Designing a Minibinder Against RuvA

A phenylalanine sits among leucines and valines on one face of our target, RuvA, a subunit of the Holliday junction branch migration complex from Pseudomonadota.

The target sequence is: MIGRLRGIIIEKQPPLVLIEVGGVGYEVHMPMTCFYELPEAGQEAIVFTHFVVREDAQLLYGFNNKQERTLFKELIKTNGVGPKLALAILSGMSAQQFVNAVEREEVGALVKLPGIGKKNRRTLDC

The starting binder, 64 residues long, is: PSPEERERERKLRRLDRVYRRALAEFRRWFRAQYGDDEEDLQQLERALGALFRFKRRKIEEAGQ

Predicted starting complex, target first:
């Protein structure tokens, strides 16, 4: 439903950004690799979003480009992989970094899934 | 098959080889660090598979 936001960054509280569009503030959850590319508060940003509606929550996930959003969507449709795990994976390796690592056959980088150990995973619900 | 189709097939075979290597190395790494937690291992293996499916789709789309 909500696929893109163009607005003013009001507040940055990693991994959340508050983007105001027409007087409405949207809280957007971003992978850290995308979050760090955002401009300063007070500046305009464009984010591509994926909207998730649950009985107990309405959540926006945001990305700097469509490639990153596509990878996120591929991850979350995989059995046992939810939005929190997908964000953690993308926070450790961007879509472009993954593409580059595969092209260079850097298997060591691919297998460790930075930021995703058993201990770290306990804080990341599906 | 056209030259473009042969190039795409070569890239896909390379991707499958990299995926199999990554999967084998990941299983070895995971078990060395965390033991035989089969449920967690399978969850993370599925995530790794999704990353490679993303790359596979990019290769297939580039040939269109």
């Amino acid at each position: 439903m909500i696929g893109r936001l163009r607005g003013i960054i009001i507040e940055k509280q990693p991994p959340l950004v508050l983007i105001e569009v027409g007087g409405v503030g949207y809280e957007v959850h971003m992978p850290m690799t995308c979050f760090y590319e955002l401009p300063e508060a007070g500046q305009e940003a464009i984010v591509f979003t994926h909207f998730v509606v649950r009985e107990d929550a309405q959540l926006l996930y945001g990305f700097n480009n469509k490639q990153e959003r596509t990878l996120f969507k591929e991850l979350i449709k995989t059995n046992g992989v939810g939005p929190k795990l997908a964000l953690a994976i993308l926070s450790g390796m961007s879509a472009q970094q993954f593409v580059n690592a595969v092209e260079r056959e850097e298997v060591g980088a691919l297998v460790k899934l930075p930021g995703i150990g058993k201990k770290n995973r306990r804080t990341l619900d599906c | 098959p056209s030259p473009e189709e042969r190039e795409r097939e070569r890239k896909l075979r390379r991707l499958d080889r990299v995926y199999r290597r990554a999967l084998a190395e990941f299983r070895r790494w995971f078990r060395a660090q965390y033991g035989d937690d089969e449920e967690d291992l399978q969850q993370l293996e599925r995530a790794l598979g999704a990353l490679f499916r993303f790359k596979r789709r990019k290769i297939e789309e580039a040939g269109q």

That phenylalanine is the target's F98, and the binder lays two helices across the surface around it. Each round mutates the best binder so far, called the template. Every structure here, and every gain, loss or tie, is estimated by computation rather than measured.

Q: What happens with Q to F at position 43 and R to S at position 46?

A: Predicted affinity falls sharply, and no reliable complex emerges. In the template, these second-helix residues hydrogen-bond to the target's backbone at G80 and N79, respectively. Phenylalanine cannot make such a bond, and serine is probably too short.

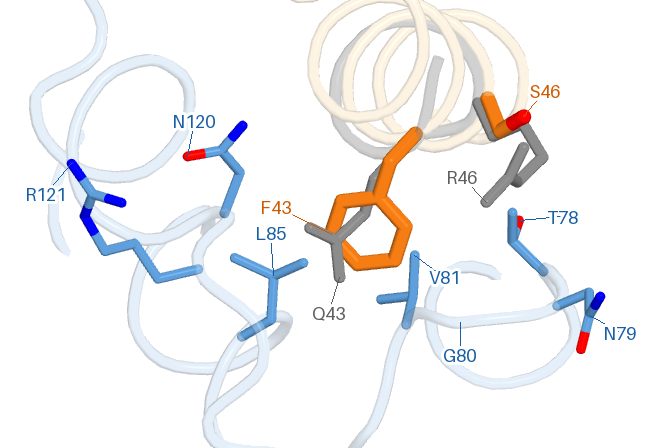
Q to F at position 43 and R to S at position 46 near target N79 and G80, with old side chains gray, new ones orange and target residues blue. The close-ups each come from a single predicted structure, whose polar contacts are dashed; the text goes by what most predictions agree on, which may be fewer bonds.

Q: How about R to W at position 21, L to W at position 51 and F to V at position 52?

A: The predicted effect is strongly negative, leaving the binder's placement uncertain. Template R21 forms a salt bridge with target E105, while L51 and F52 nestle against target F98. Lost charge, crowding or a cavity could each be responsible.

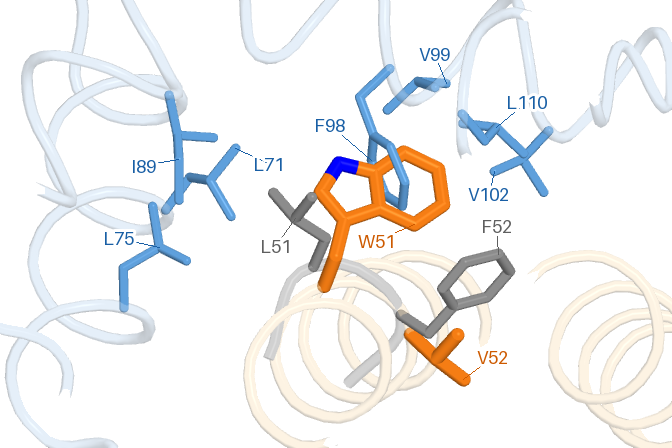
L to W at position 51 and F to V at position 52, overlaid on the template's pose near target L71, F98 and V102.

Q: What follows from V to F at position 18, E to Q at position 25 and L to V at position 44?

A: This set is predicted to be highly deleterious. The original residues touch target E105, V107 and I116, respectively. With no dependable model of the new complex, the contacts cannot single out a cause.

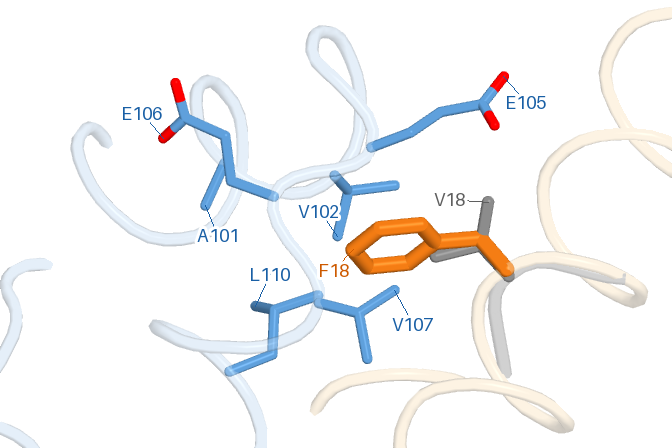
V to F at position 18, overlaid on the template's pose near target E105 and V107.

Q: And E to Y at position 25 with F to Y at position 26?

A: Predicted affinity falls steeply, and the binder finds no clear seat. These first-helix positions rest on target V107 and V111, which may not accommodate an extra ring or hydroxyl.

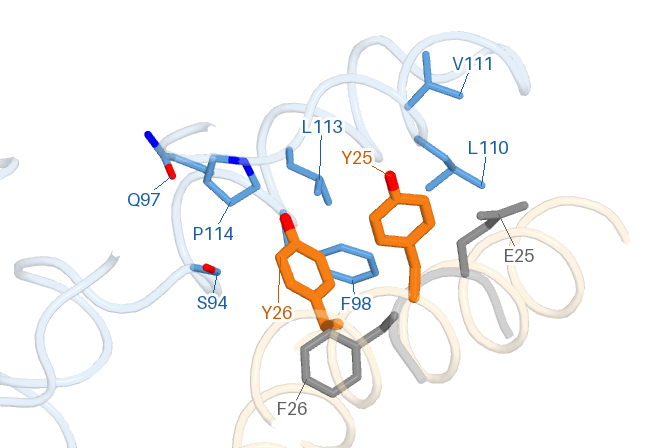
E to Y at position 25 and F to Y at position 26, with target L110, V111 and L113.

Q: What does R to D at position 53 do?

A: Its predicted effect is strongly negative, with no convincing bound arrangement. Binder R53 pairs with target E74 and hydrogen-bonds to target T78. Aspartate is shorter and negative, so it probably turns attraction into repulsion.

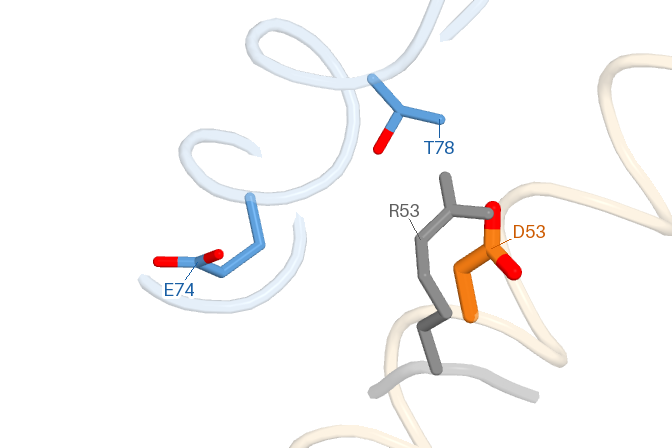
R to D at position 53, with target E74 and T78.

Q: What about L to F at position 44, A to W at position 50 and K to Y at position 58?

A: Predicted affinity falls a long way, and the pose is unresolved. Template L44 and A50 meet target I116 and L75, and template K58 hydrogen-bonds to target Q67. The rings may be too bulky, though their effects cannot be separated.

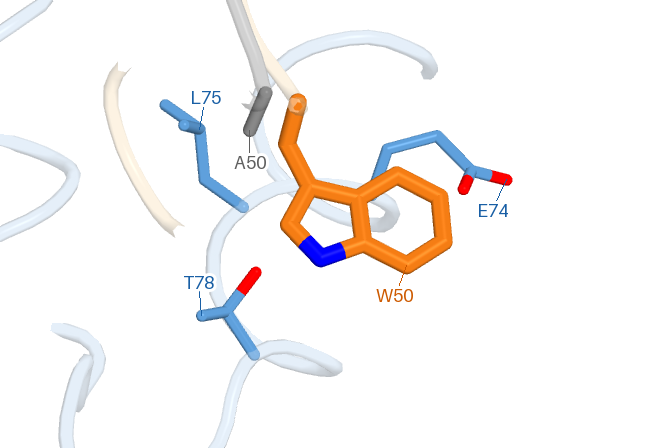
A to W at position 50, with target E74, L75 and T78.

Q: What does L to M at position 51 do?

A: Predicted affinity rises sharply, and this becomes the template. Methionine keeps leucine's contacts with target L71 and F98 but trades L75 for I89. Its flexible, unbranched chain probably fits this hydrophobic patch better. Binder A22 and F26 also pick up target L110 and L113, respectively.

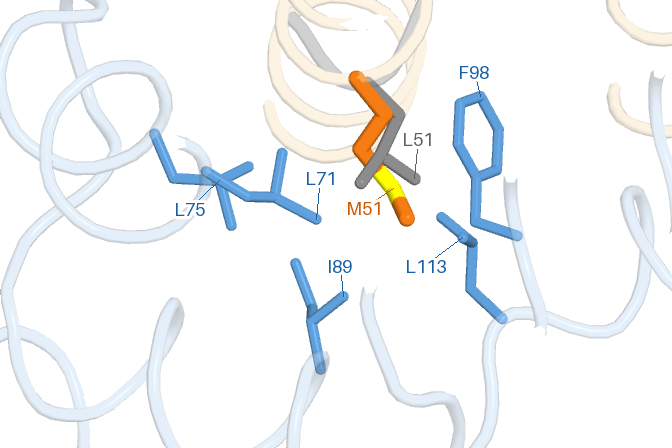
L to M at position 51, with target L71, L75, I89 and F98.

Q: How about R to K at position 21, R to L at position 53 and F to Y at position 54?

A: The combination is predicted to be severely deleterious and gives no trustworthy pose. Lysine keeps the charge facing target E105, but leucine cannot pair with target E74, and tyrosine may push a hydroxyl toward target L71 and A95.

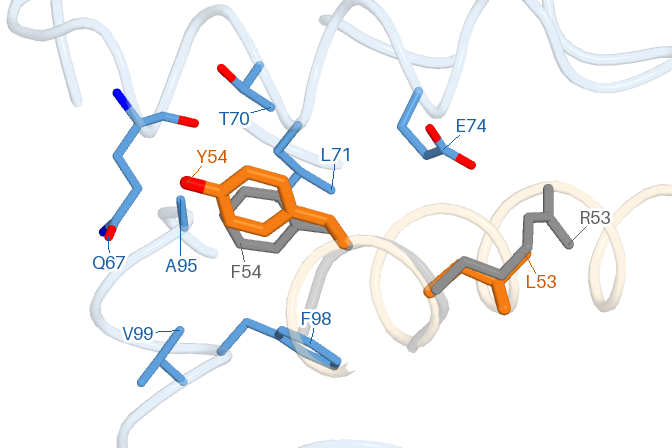
R to L at position 53 and F to Y at position 54, overlaid on the template's pose near target L71, E74 and A95.

Q: What comes of W to R at position 29?

A: It is predicted to be neutral, so the template stays. Tryptophan leans on target K112, whereas arginine leans on target V111, suggesting that the ring is dispensable. Binder R14 also loses a hydrogen bond to the backbone of target E103.

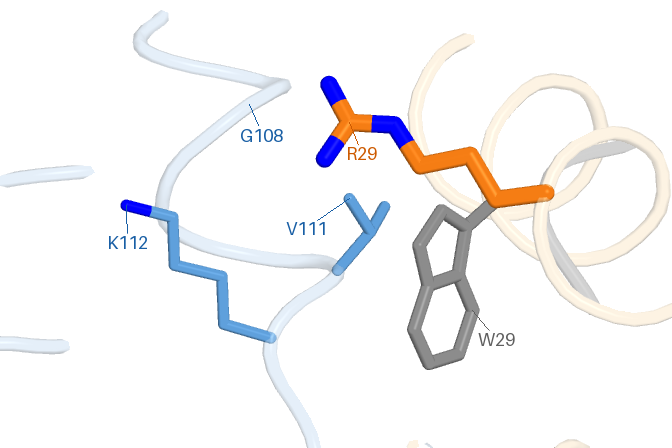
W to R at position 29, with target V111 and K112.

Q: And D to Q at position 40 with K to R at position 55?

A: The predicted effect is positive, and both mutations enter the template. Position 40 gives up its salt bridge to target R121 and only grazes N120. Binder R55 keeps lysine's contact with target V99 and bridge to E103, while binder L15 and M51 gain target V102 and L113. With contacts both lost and gained, the cause is unclear.

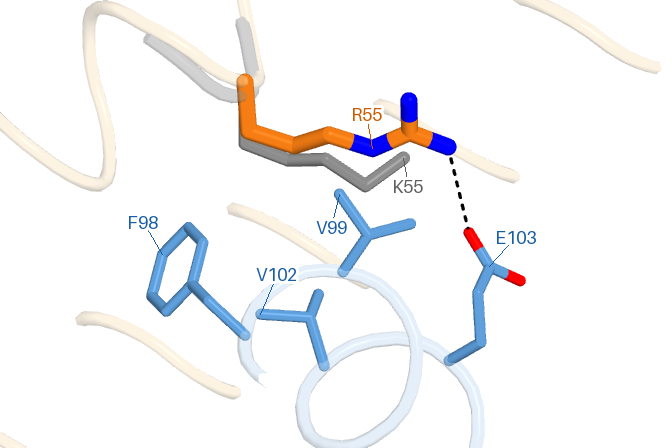
K to R at position 55, with target V99, V102 and E103.

Q: What happens with R to Y at position 53?

A: Predicted affinity falls. In this template the arginine merely brushes target T78, and tyrosine merely brushes target E74, so contacts explain little. Losing positive charge near E74 would fit every replacement tried here.

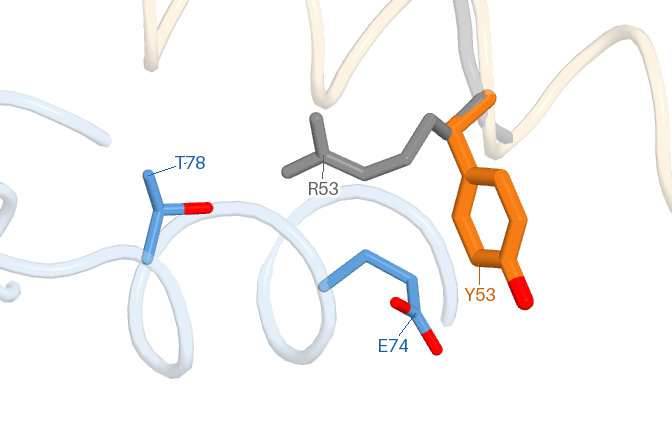
R to Y at position 53, with target E74 and T78.

Q: What about R to F at position 21, L to N at position 44 and K to N at position 58?

A: The predicted effect is strongly negative, and the binder shifts. Its F21 still touches target V107 but cannot bridge to E105, and its polar N44 keeps target L85 but loses I116. Either loss could matter. Position 58 has no consistent partner before or after.

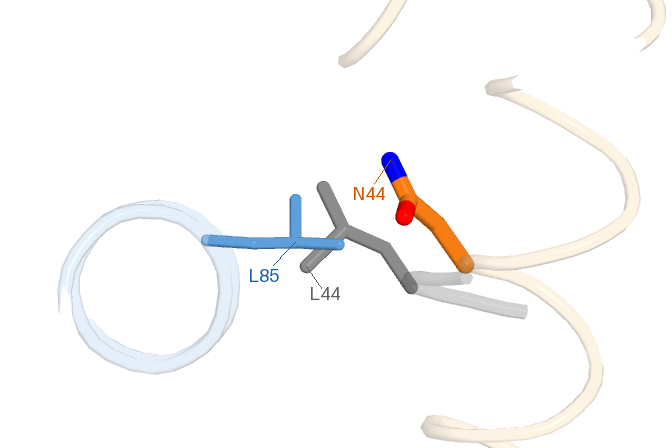
L to N at position 44 near target L85, with the old binder overlaid on the new pose.

Q: What follows from R to E at position 14?

A: Predicted affinity falls drastically, and no settled complex remains. Template R14 forms salt bridges with target E103 and E105, both of which would probably repel glutamate.

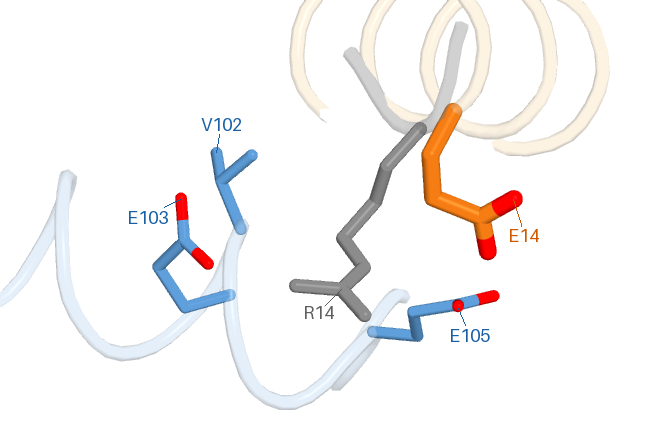
R to E at position 14, overlaid on the template's pose near target E103 and E105.

Q: How does W to R at position 29 fare on the current template?

A: Again it is predicted to be neutral, and it is not kept. Arginine holds the contact with target V111 and drops the one with G117, apparently at little cost.

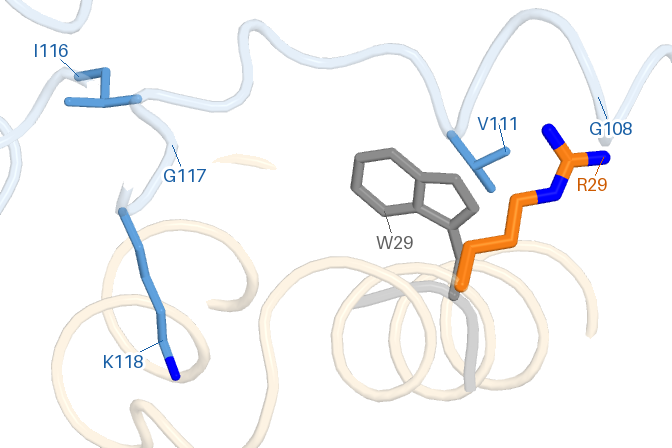
W to R at position 29, with target V111 and G117.

Q: What does A to L at position 47 do?

A: It is predicted to be highly deleterious. Alanine scarcely reaches target L75, V81 and I89, and leucine presses against them all. Yet binder Q43 and L44 lose target L85, and binder Y34 loses target K118. The larger side chain probably props the surfaces apart.

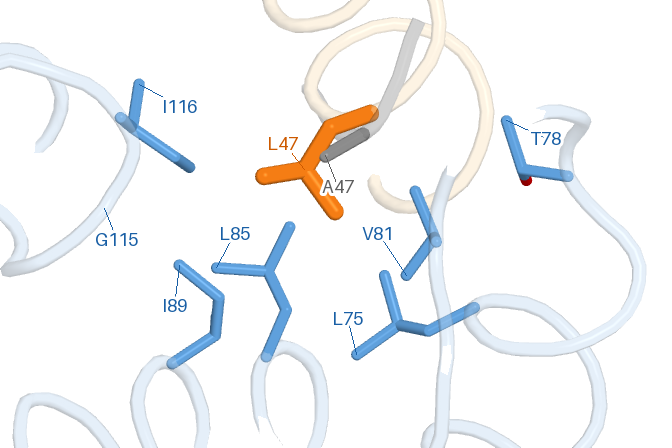
A to L at position 47, with target L75, V81, L85 and I89.

Q: How about F to L at position 26, W to R at position 29 and K to E at position 58?

A: Predicted affinity rises, and all three are kept. Binder L26 adds target L113 to V111 and I116, binder R29 swaps target G117 for I116, and the previously unpartnered position 58 hydrogen-bonds to target Q67. Binder Q33 and Y34 gain bonds to the target's backbone at G117 and G115, although some hydrophobic contacts elsewhere disappear. The mutation at 29 is neutral alone, so the gain probably involves at least one of the others.

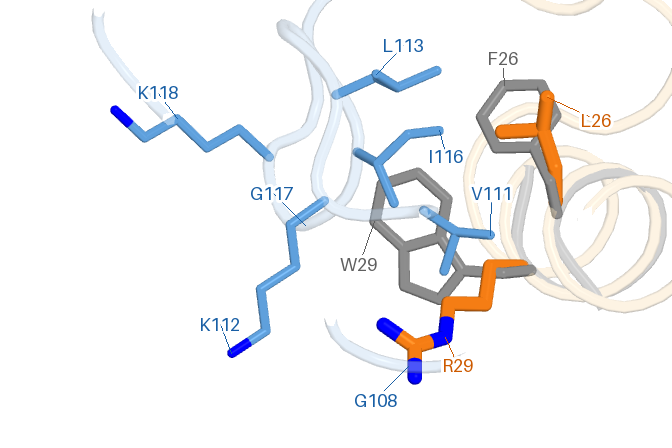
F to L at position 26 and W to R at position 29, with target V111, L113 and I116.

That round gives the best design overall, with predicted affinity far above the start. It carries L26, R29, Q40, M51, R55 and E58.

Its sequence is: PSPEERERERKLRRLDRVYRRALAELRRRFRAQYGDDEEQLQQLERALGAMFRFRRREIEEAGQ

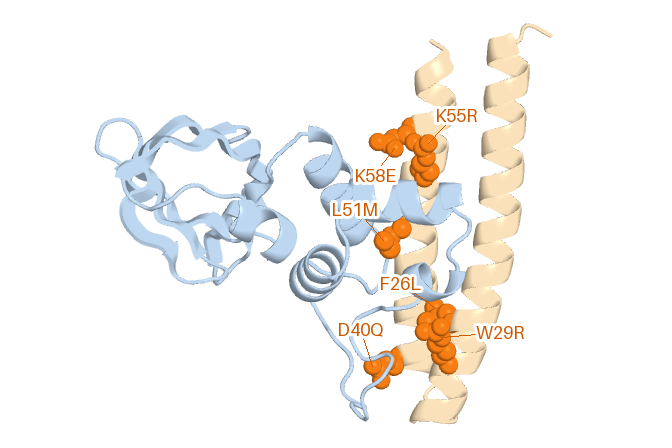
The final complex, with the target pale blue, the binder pale orange and side chains that differ from the start as orange spheres.

What, then, does RuvA want from a binder? The predictions favor a hydrophobic center, with binder M51, F52 and F54 around target F98. Methionine at 51 is the only mutation predicted to help on its own. Nearby, they favor leucines at binder positions 26 and 44 against target L113 and I116, and a small residue at binder position 47.

Around that center, they favor positive charge facing the target's glutamates: binder R14 and R21 at E105, R14 and R55 at E103, and R53 and R57 at E74. Polar binder residues such as Q33, Y34, Q43 and R46 reach the backbone of the target's loops, while position 29 accepts tryptophan or arginine. The predictions argue against acidic residues at 14 or 53, added bulk at 47 and, less certainly because those mutations come in groups, new aromatic rings crowded into the interface.